A tyrosine on one strand of peptide-methionine (S)-S-oxide reductase from Alphaproteobacteria is the landmark of this binding site, which also presents a phenylalanine, several alanines and charged side chains.

Target sequence: MFLEAWDALPLGTFHGEAAGRRYVVTRSVFAGGAAQKLVAEELGGTDYISANVYRLAAGARLKPCEMPEEKVVRFVRDLVPD

Starting design, a helical minibinder of 79 residues: SEEQREEFLRRFRRLVERAMERARDDREVRHQLKNLEELIEEAELDGYEEILRVAKEMMPKLKGLADEALRVYREIARR

Predicted starting complex, target first:
């Protein structure tokens, strides 16, 4: 599941690979875990992933930053941290 | 009530529009403002306080907007 893959990623800044491309990735946690952010930038390229995950009383919400939700979901599921 | 929720949304959208103008040179702030607006529009009135507090903890630059929106929320919710 997406959230399981998301939660398995390291906190802080790390490198990884997705779909044959390398990225520097930062995953941050705020408000005791109620808000989280991921930003990934392709090394040697122009790809960019940015999204928030909120864990609210009403449920979890994925909010991509000016990109399709599918792009974020695919990236997170494909990402293999170093 | 739905009437209170709609009144809050009208005032909140104007606050977001002003914040978007102030942040036109800051892509990250505009991005977070868009996400915040979507969260509020998808939520019920009783969820707004949690969302606004979480947003300002995530990004201190949103503190001014979040505090003003919380003031509006408390004004409307007390009627």
């Amino acid at each position: 599941m997406f959230l399981e893959a998301w939660d398995a990623l390291p906190l802080g800044t790390f490198h990884g690979e997705a779909a044959g491309r390398r990225y520097v990735v930062t995953r941050s946690v705020f408000a005791g875990g109620a808000a989280q952010k991921l930003v990934a930038e392709e090394l040697g390229g122009t790809d960019y992933i940015s999204a928030n995950v909120y864990r609210l009383a009403a449920g979890a919400r994925l909010k991509p930053c000016e990109m399709p939700e599918e792009k974020v979901v695919r990236f997170v599921r494909d990402l293999v941290p170093d | 009530s739905e009437e209170q929720r709609e009144e809050f949304l009208r005032r909140f959208r104007r606050l977001v529009e002003r914040a978007m103008e102030r942040a036109r040179d800051d892509r990250e702030v505009r991005h977070q403002l868009k996400n915040l607006e979507e969260l509020i529009e998808e939520a019920e009135l009783d969820g707004y306080e949690e969302i606004l507090r979480v947003a300002k903890e995530m990004m201190p630059k949103l503190k001014g907007l979040a505090d003003e929106a919380l003031r509006v929320y408390r004004e409307i919710a007390r009627r």

Nothing was measured: the complexes were predicted, and every effect on binding was inferred from how their interfaces scored.

Binder helix 2 faced the target's Asn52, Tyr54 and the largely polar stretch from Arg61 to Glu66. Helix 3 covered a greasier area around target Phe30, Ala35 and Leu56. All substitutions were in the binder, each made on the best design so far.

## Step 1: Position 38

Glutamate 38 to aspartate shortened a side chain that formed a salt bridge with target Lys63. The change was predicted to be tolerated, with no gain, and was not kept. Asp38 hardly reached the lysine, suggesting that this bridge was dispensable.

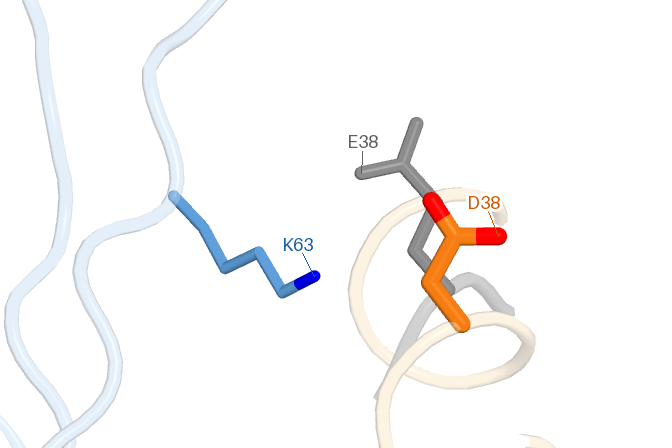
Glutamate 38 to aspartate beside target Lys63, with the old side chain gray, the new one orange and the target blue. The close-ups each come from a single predicted structure, whose polar contacts are dashed; only those that persist from model to model count as bonds in the text.

## Step 2: Positions 27, 39 and 51

Arginine 27 to methionine, leucine 39 to isoleucine and isoleucine 51 to valine came together. On the target, the arginine had paired with Glu66, the leucine had rested against Tyr54, Arg61 and Lys63, and the isoleucine against Leu56. The variant ranked lower. Binder Val51 kept its contact, but the salt bridge and the packing against target Arg61 disappeared, and either loss could have contributed.

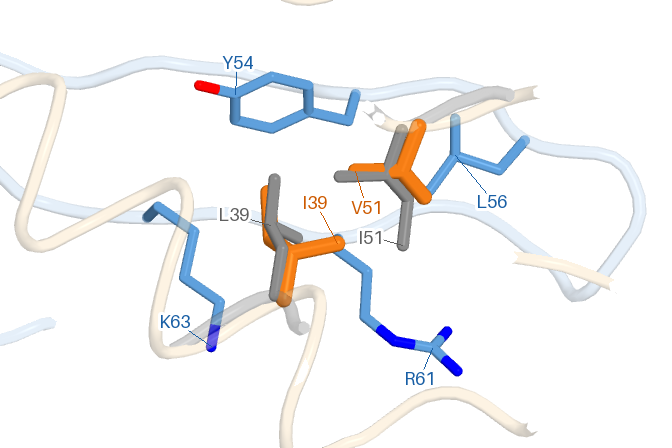
Leucine 39 to isoleucine and isoleucine 51 to valine, with target Tyr54, Leu56, Arg61 and Lys63.

## Step 3: Positions 28, 31 and 50

This step combined glutamate 28 to leucine, histidine 31 to arginine and glutamate 50 to glycine. Binder Glu28 had paired with target Lys37, and His31 had lain against target Cys65 and Glu66. Binder Glu50 had touched target Leu56 and hydrogen-bonded to the Ala57 backbone. The design came out far behind in the prediction. It could not be placed reliably, so contacts offered no explanation.

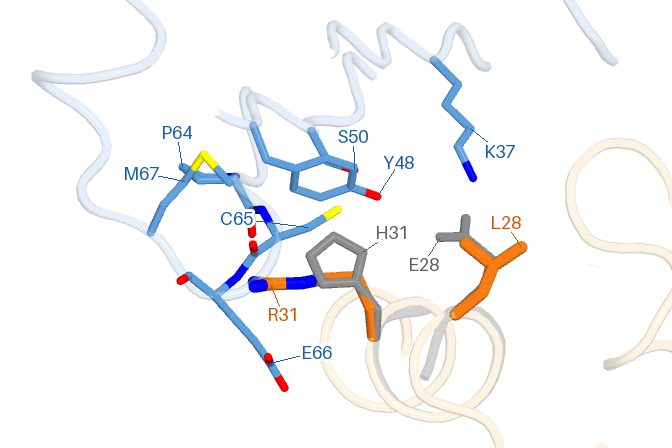
Histidine 31 to arginine and glutamate 28 to leucine, overlaid on the earlier pose near target Lys37, Cys65 and Glu66.

## Step 4: Positions 31, 35 and 58

Histidine 31 to asparagine, asparagine 35 to glutamine and methionine 58 to glutamine followed. The histidine had touched target Cys65 and Glu66, the asparagine Lys63, and the methionine Phe30, Ala35, Asn52 and Tyr54. The ranking hardly moved, and the starting design stayed.

Both glutamines hydrogen-bonded to target Asn52 and Tyr54, and binder Gln35 also reached the target backbone at Lys63 and Pro64. Losses elsewhere, including the polar contacts of binder Glu28 and Gln32, may have cancelled these gains.

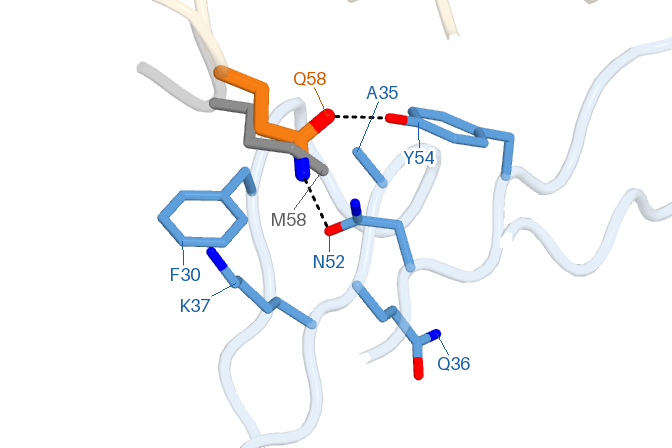
Methionine 58 to glutamine, near target Phe30, Ala35, Asn52 and Tyr54.

## Step 5: Position 28

Glutamate 28 to methionine replaced the charged partner of target Lys37. The result was inferior by the score. Met28 only grazed target Cys65, and binder Gln32 and Val54 also lost contacts, so the cost may have extended beyond the salt bridge.

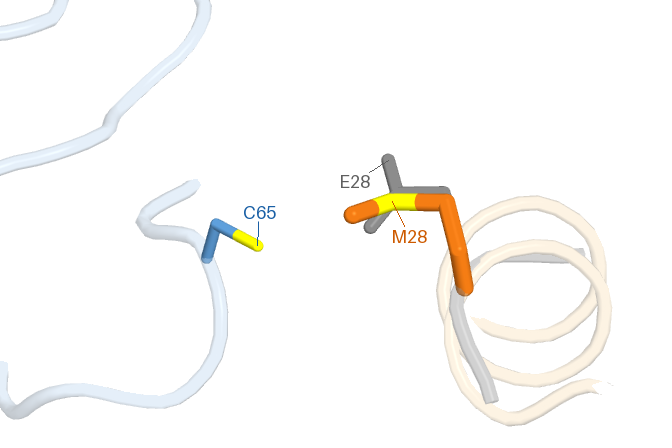
Glutamate 28 to methionine near target Cys65, with the old binder overlaid on the new pose.

## Step 6: Positions 28, 39 and 50

Glutamate 28 to asparagine, leucine 39 to valine and glutamate 50 to arginine altered residues whose target partners included Lys37, Arg61 and Ala57, respectively. This combination ranked far lower. Asn28 now bonded to target Glu66, Val39 traded target Arg61 for Leu56, and Arg50 lay against target Ala34. The new partners suggested that the binder had shifted into a poorer fit.

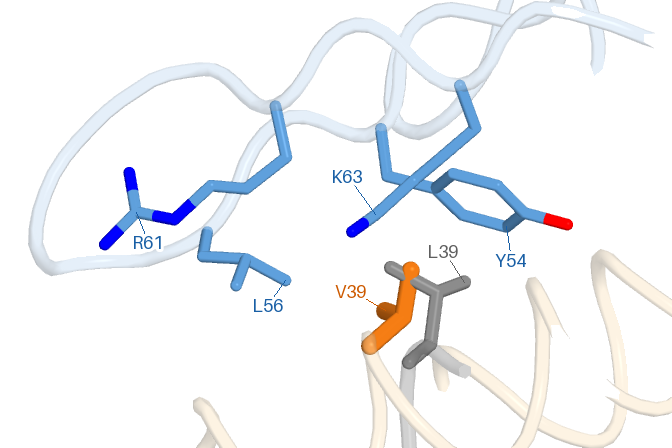
Leucine 39 to valine, with target Tyr54, Leu56, Arg61 and Lys63.

## Step 7: Positions 38, 42 and 50

Glutamate 38 to aspartate and glutamate 42 to arginine changed both salt-bridge partners of target Lys63, while glutamate 50 to isoleucine changed the residue bonded to target Ala57. Together they were predicted to be severely damaging, and no dependable pose emerged. Repulsion from the lysine and loss of the backbone bond were plausible causes.

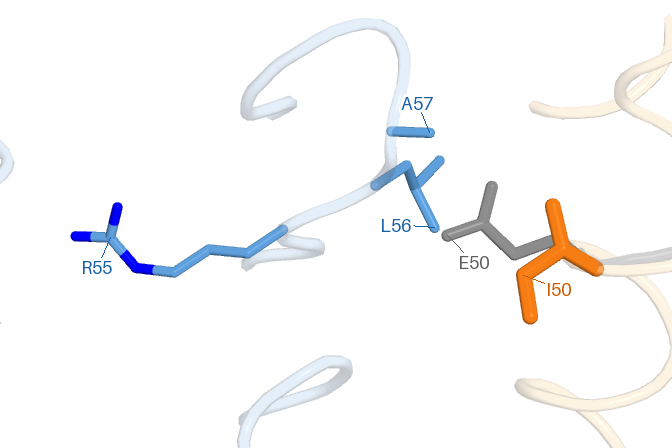
Glutamate 50 to isoleucine, overlaid on the earlier pose beside target Arg55, Leu56 and Ala57.

## Step 8: Position 32

Glutamine 32 to serine shortened a hydrogen-bond partner of target Asn52. The variant ranked about level and was not adopted. Ser32 made no lasting target contact, so the bond probably contributed little.

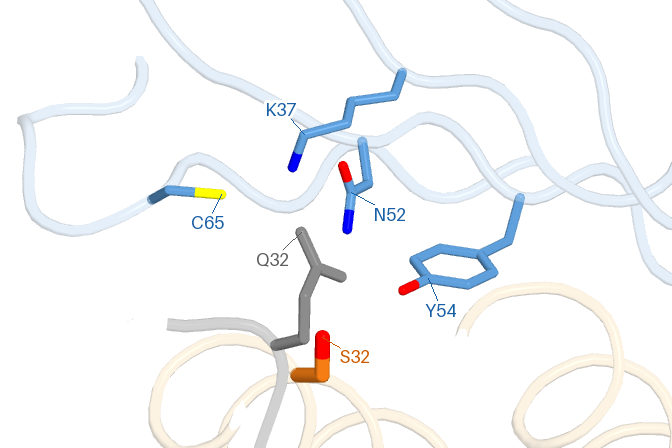
Glutamine 32 to serine, with target Lys37, Asn52, Tyr54 and Cys65.

## Step 9: Position 39

Leucine 39 to valine, now alone, trimmed the side chain lying against target Tyr54, Arg61 and Lys63. It came out behind. Like isoleucine earlier, valine missed Arg61, and binder Arg27 also lost its salt bridge. Leucine branches farther from the backbone and favors helices, which may explain its advantage.

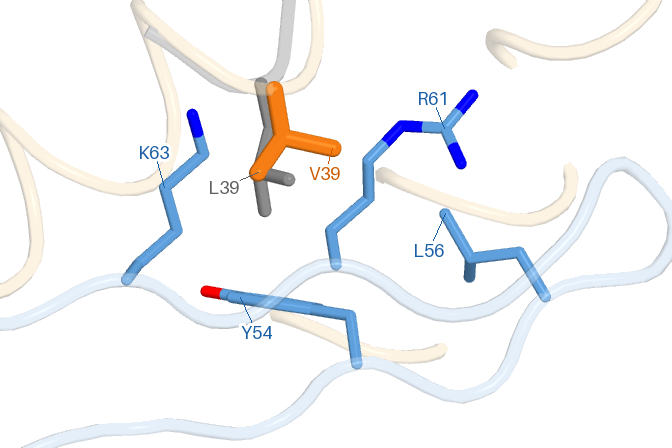
Leucine 39 to valine among target Tyr54, Leu56, Arg61 and Lys63.

## Step 10: Positions 31, 42 and 50

Histidine 31 to methionine, glutamate 42 to lysine and glutamate 50 to aspartate involved partners of target Cys65, Lys63 and Ala57, respectively. The design was far inferior by the score, and its placement was uncertain. A positive charge again stood at position 42, though its effect could not be separated from the others.

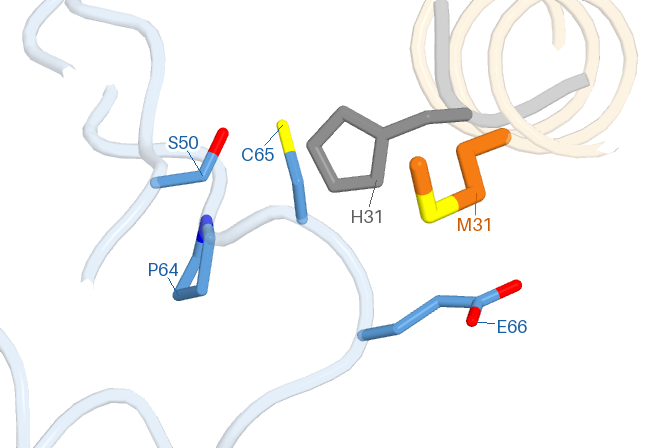
Histidine 31 to methionine, with target Ser50, Pro64, Cys65 and Glu66.

## Step 11: Position 35

Asparagine 35 to histidine replaced a residue that had simply leaned on target Lys63. It came out far ahead in the prediction and became the best design so far.

His35 nestled against target Asn52, Tyr54 and Lys63, hydrogen-bonding to the first two and to the backbone of Lys63 and Pro64. Binder Gln32 also gained a bond to target Tyr54. The rigid ring probably helped by combining polar contacts with broad packing. Glutamine had made similar bonds in step 4 without a net gain, but with less packing and alongside other substitutions.

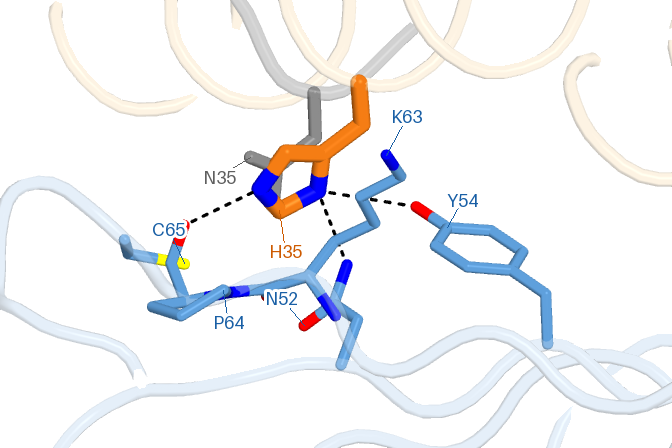
Asparagine 35 to histidine, with target Asn52, Tyr54, Lys63 and Pro64.

## Step 12: Position 16

Valine 16 to leucine changed a helix 1 residue with no persistent target contact. It was predicted to be neutral and was not carried forward. Leu16 likewise stayed off the interface.

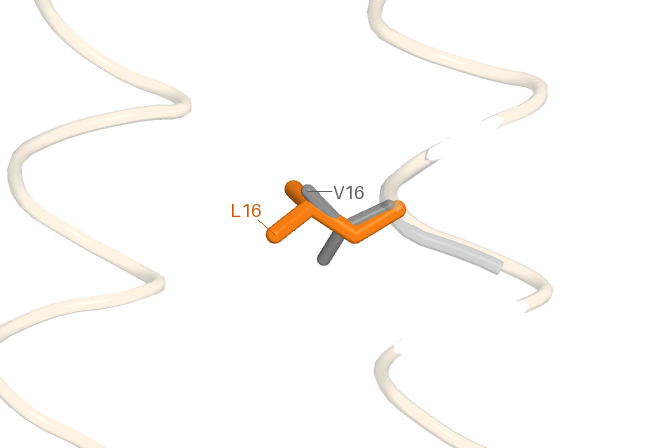
Valine 16 to leucine, with no target residue near enough to show.

## Step 13: Positions 50, 54 and 58

Glutamate 50 to leucine, valine 54 to methionine and methionine 58 to asparagine all lay on helix 3. The glutamate had contacted target Leu56 and Ala57, the valine Ala31 and Ala34, and the methionine Phe30, Ala35 and Tyr54. The variant ranked much lower.

Binder Leu50 lost the backbone bond, Met54 met target Tyr54 and Leu56, and Asn58 bonded to the target backbone from Gly32 to Ala34. Binder Gln32 and His35 also lost hydrogen bonds, suggesting that the disturbance spread to helix 2.

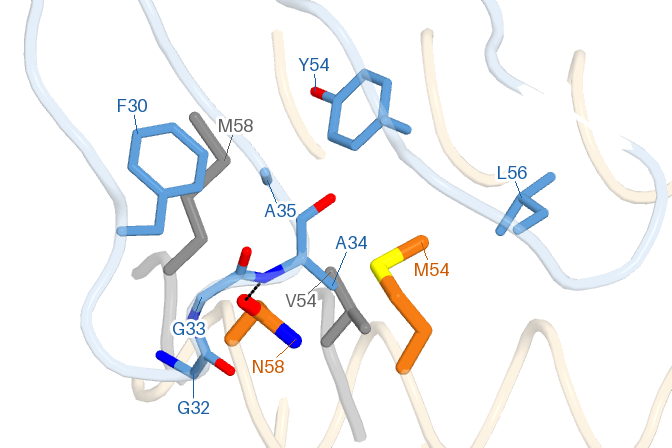
Methionine 58 to asparagine and valine 54 to methionine, near target Phe30, Gly32, Ala34, Tyr54 and Leu56.

## Step 14: Positions 39, 50 and 58

Leucine 39 to phenylalanine, glutamate 50 to phenylalanine and methionine 58 to isoleucine replaced neighbors of target Arg61, Ala57 and Phe30, respectively. The prediction put this design far behind, without a trustworthy pose. Crowding by the new rings was one possible cause.

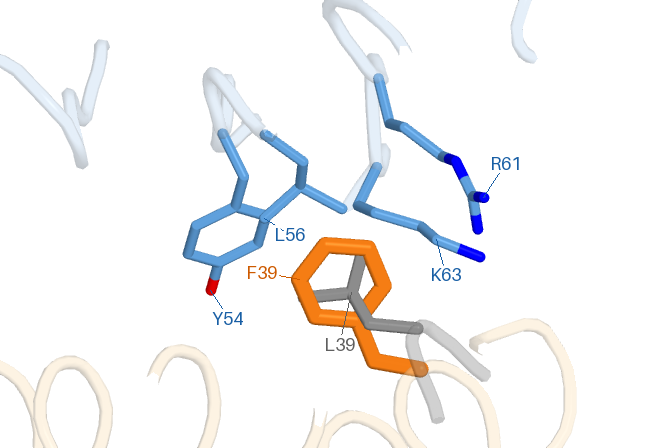
Leucine 39 to phenylalanine, with target Tyr54, Leu56, Arg61 and Lys63.

## Step 15: Positions 27, 39 and 50

Next came arginine 27 to valine, leucine 39 to valine and glutamate 50 to threonine. The arginine by now only brushed target Glu66, while the others retained their contacts around target Tyr54 and Ala57. The set was predicted to be highly damaging and gave no reliable complex. Valine at position 39 had already fallen behind alone and may have contributed.

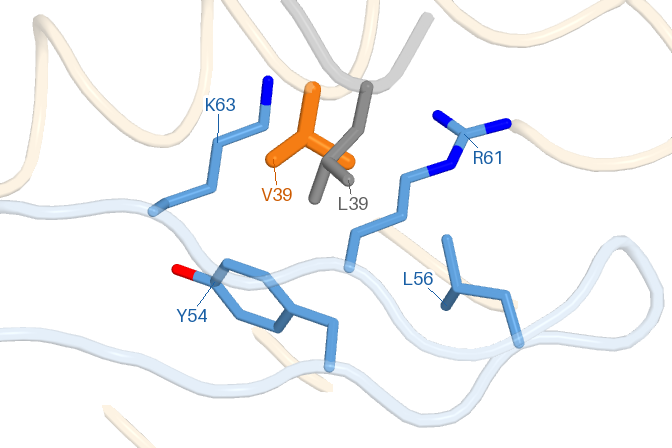
Leucine 39 to valine beside target Tyr54, Leu56, Arg61 and Lys63.

## Step 16: Positions 35, 54 and 58

Histidine 35 to leucine changed the residue bonded to target Asn52, Tyr54, Lys63 and Pro64. With it came valine 54 to leucine and methionine 58 to tryptophan, at the contacts around target Ala34 and Phe30. The result was greatly inferior by the score.

Binder Leu54 and Trp58 still met that patch, but Leu35 touched only target Lys63, and binder Gln32 lost its hydrogen bonds. Losing the polar network was a likely cause, though not an isolated one.

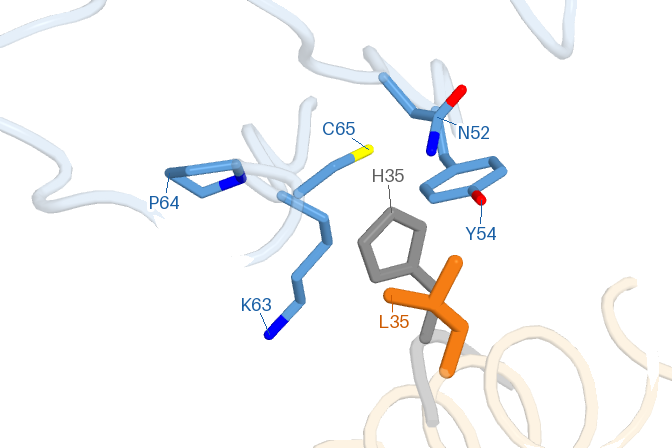
Histidine 35 to leucine, with target Asn52, Tyr54, Lys63 and Pro64.

## Step 17: Positions 53, 55 and 77

Arginine 53 to glutamine, alanine 55 to phenylalanine and alanine 77 to arginine changed residues that had no stable target contact. The design ranked higher, and all three were kept.

Only Phe55 reached the target, settling against Tyr54, while binder His35 lost its bond to target Asn52. Aromatic packing was the likeliest benefit, although the phenylalanine was never tested alone.

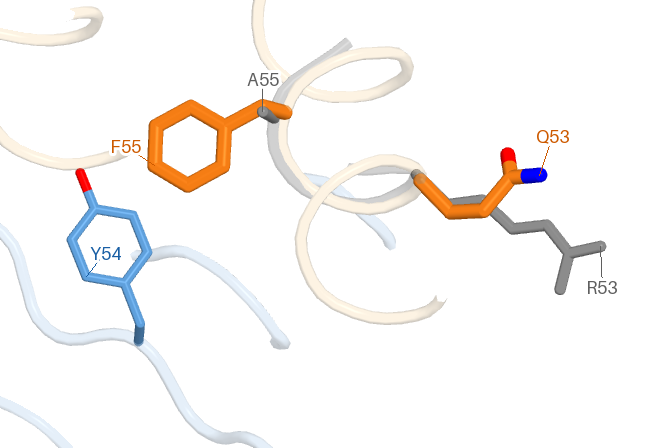
Alanine 55 to phenylalanine and arginine 53 to glutamine, with target Tyr54.

## Step 18: Positions 31, 32 and 58

Histidine 31 to isoleucine, glutamine 32 to leucine and methionine 58 to leucine were combined. On the target, the histidine had touched Cys65 and bonded to Glu66, the glutamine had bonded to Asn52 and Tyr54, and the methionine had covered Phe30, Ala35 and Tyr54. The combination was predicted to be advantageous and was retained.

Ile31 stayed against target Cys65 and Glu66, Leu32 merely skimmed its partners, and Leu58 kept only target Phe30. Binder Glu42 gained packing with target Arg61, while binder Glu28 lost its salt bridge. These contacts did not readily explain the gain; a lower cost of burying polar groups was one possibility.

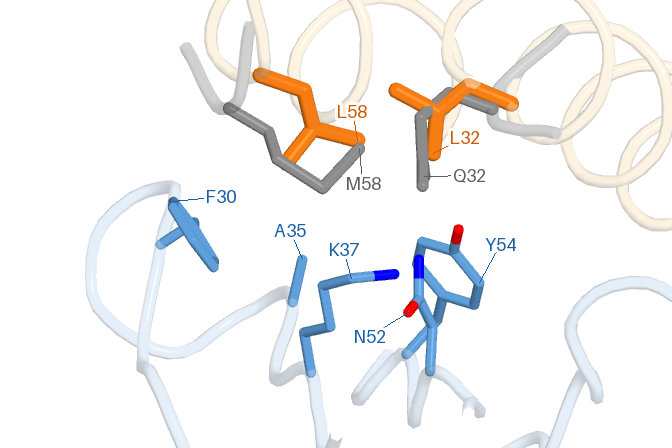
Methionine 58 to leucine and glutamine 32 to leucine, near target Phe30, Ala35, Asn52 and Tyr54.

## What the predictions favor

The overall best design carried the substitutions of steps 11, 17 and 18. It ranked far above the start, with a confidently predicted interface.

Final sequence: SEEQREEFLRRFRRLVERAMERARDDREVRILLKHLEELIEEAELDGYEEILQVFKELMPKLKGLADEALRVYREIRRR

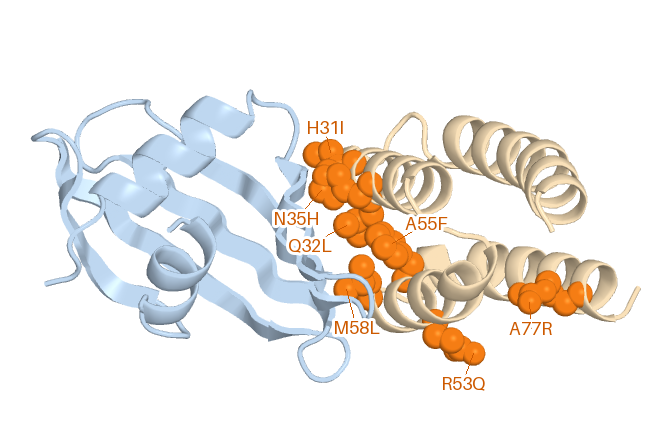
The final complex, with the target pale blue, the binder pale orange and side chains that differ from the start as orange spheres.

The predictions most clearly favor histidine at binder position 35, where it can pack against target Tyr54 and bond to the backbone of target Lys63 and Pro64. Around that tyrosine, they favor leucine at binder position 39 and probably phenylalanine at 55. Aliphatic side chains suit binder positions 31, 32 and 58, at least together.

Binder Glu42, paired with target Arg61 and Lys63, and binder Glu50, bonded to the target's Ala57 backbone, look worth keeping. Every variant that changed either fell far behind, though always with other substitutions present. The predictions argue against valine at binder position 39 and methionine at 28 and, less certainly, against a positive charge at 42 or a purely nonpolar side chain at 35.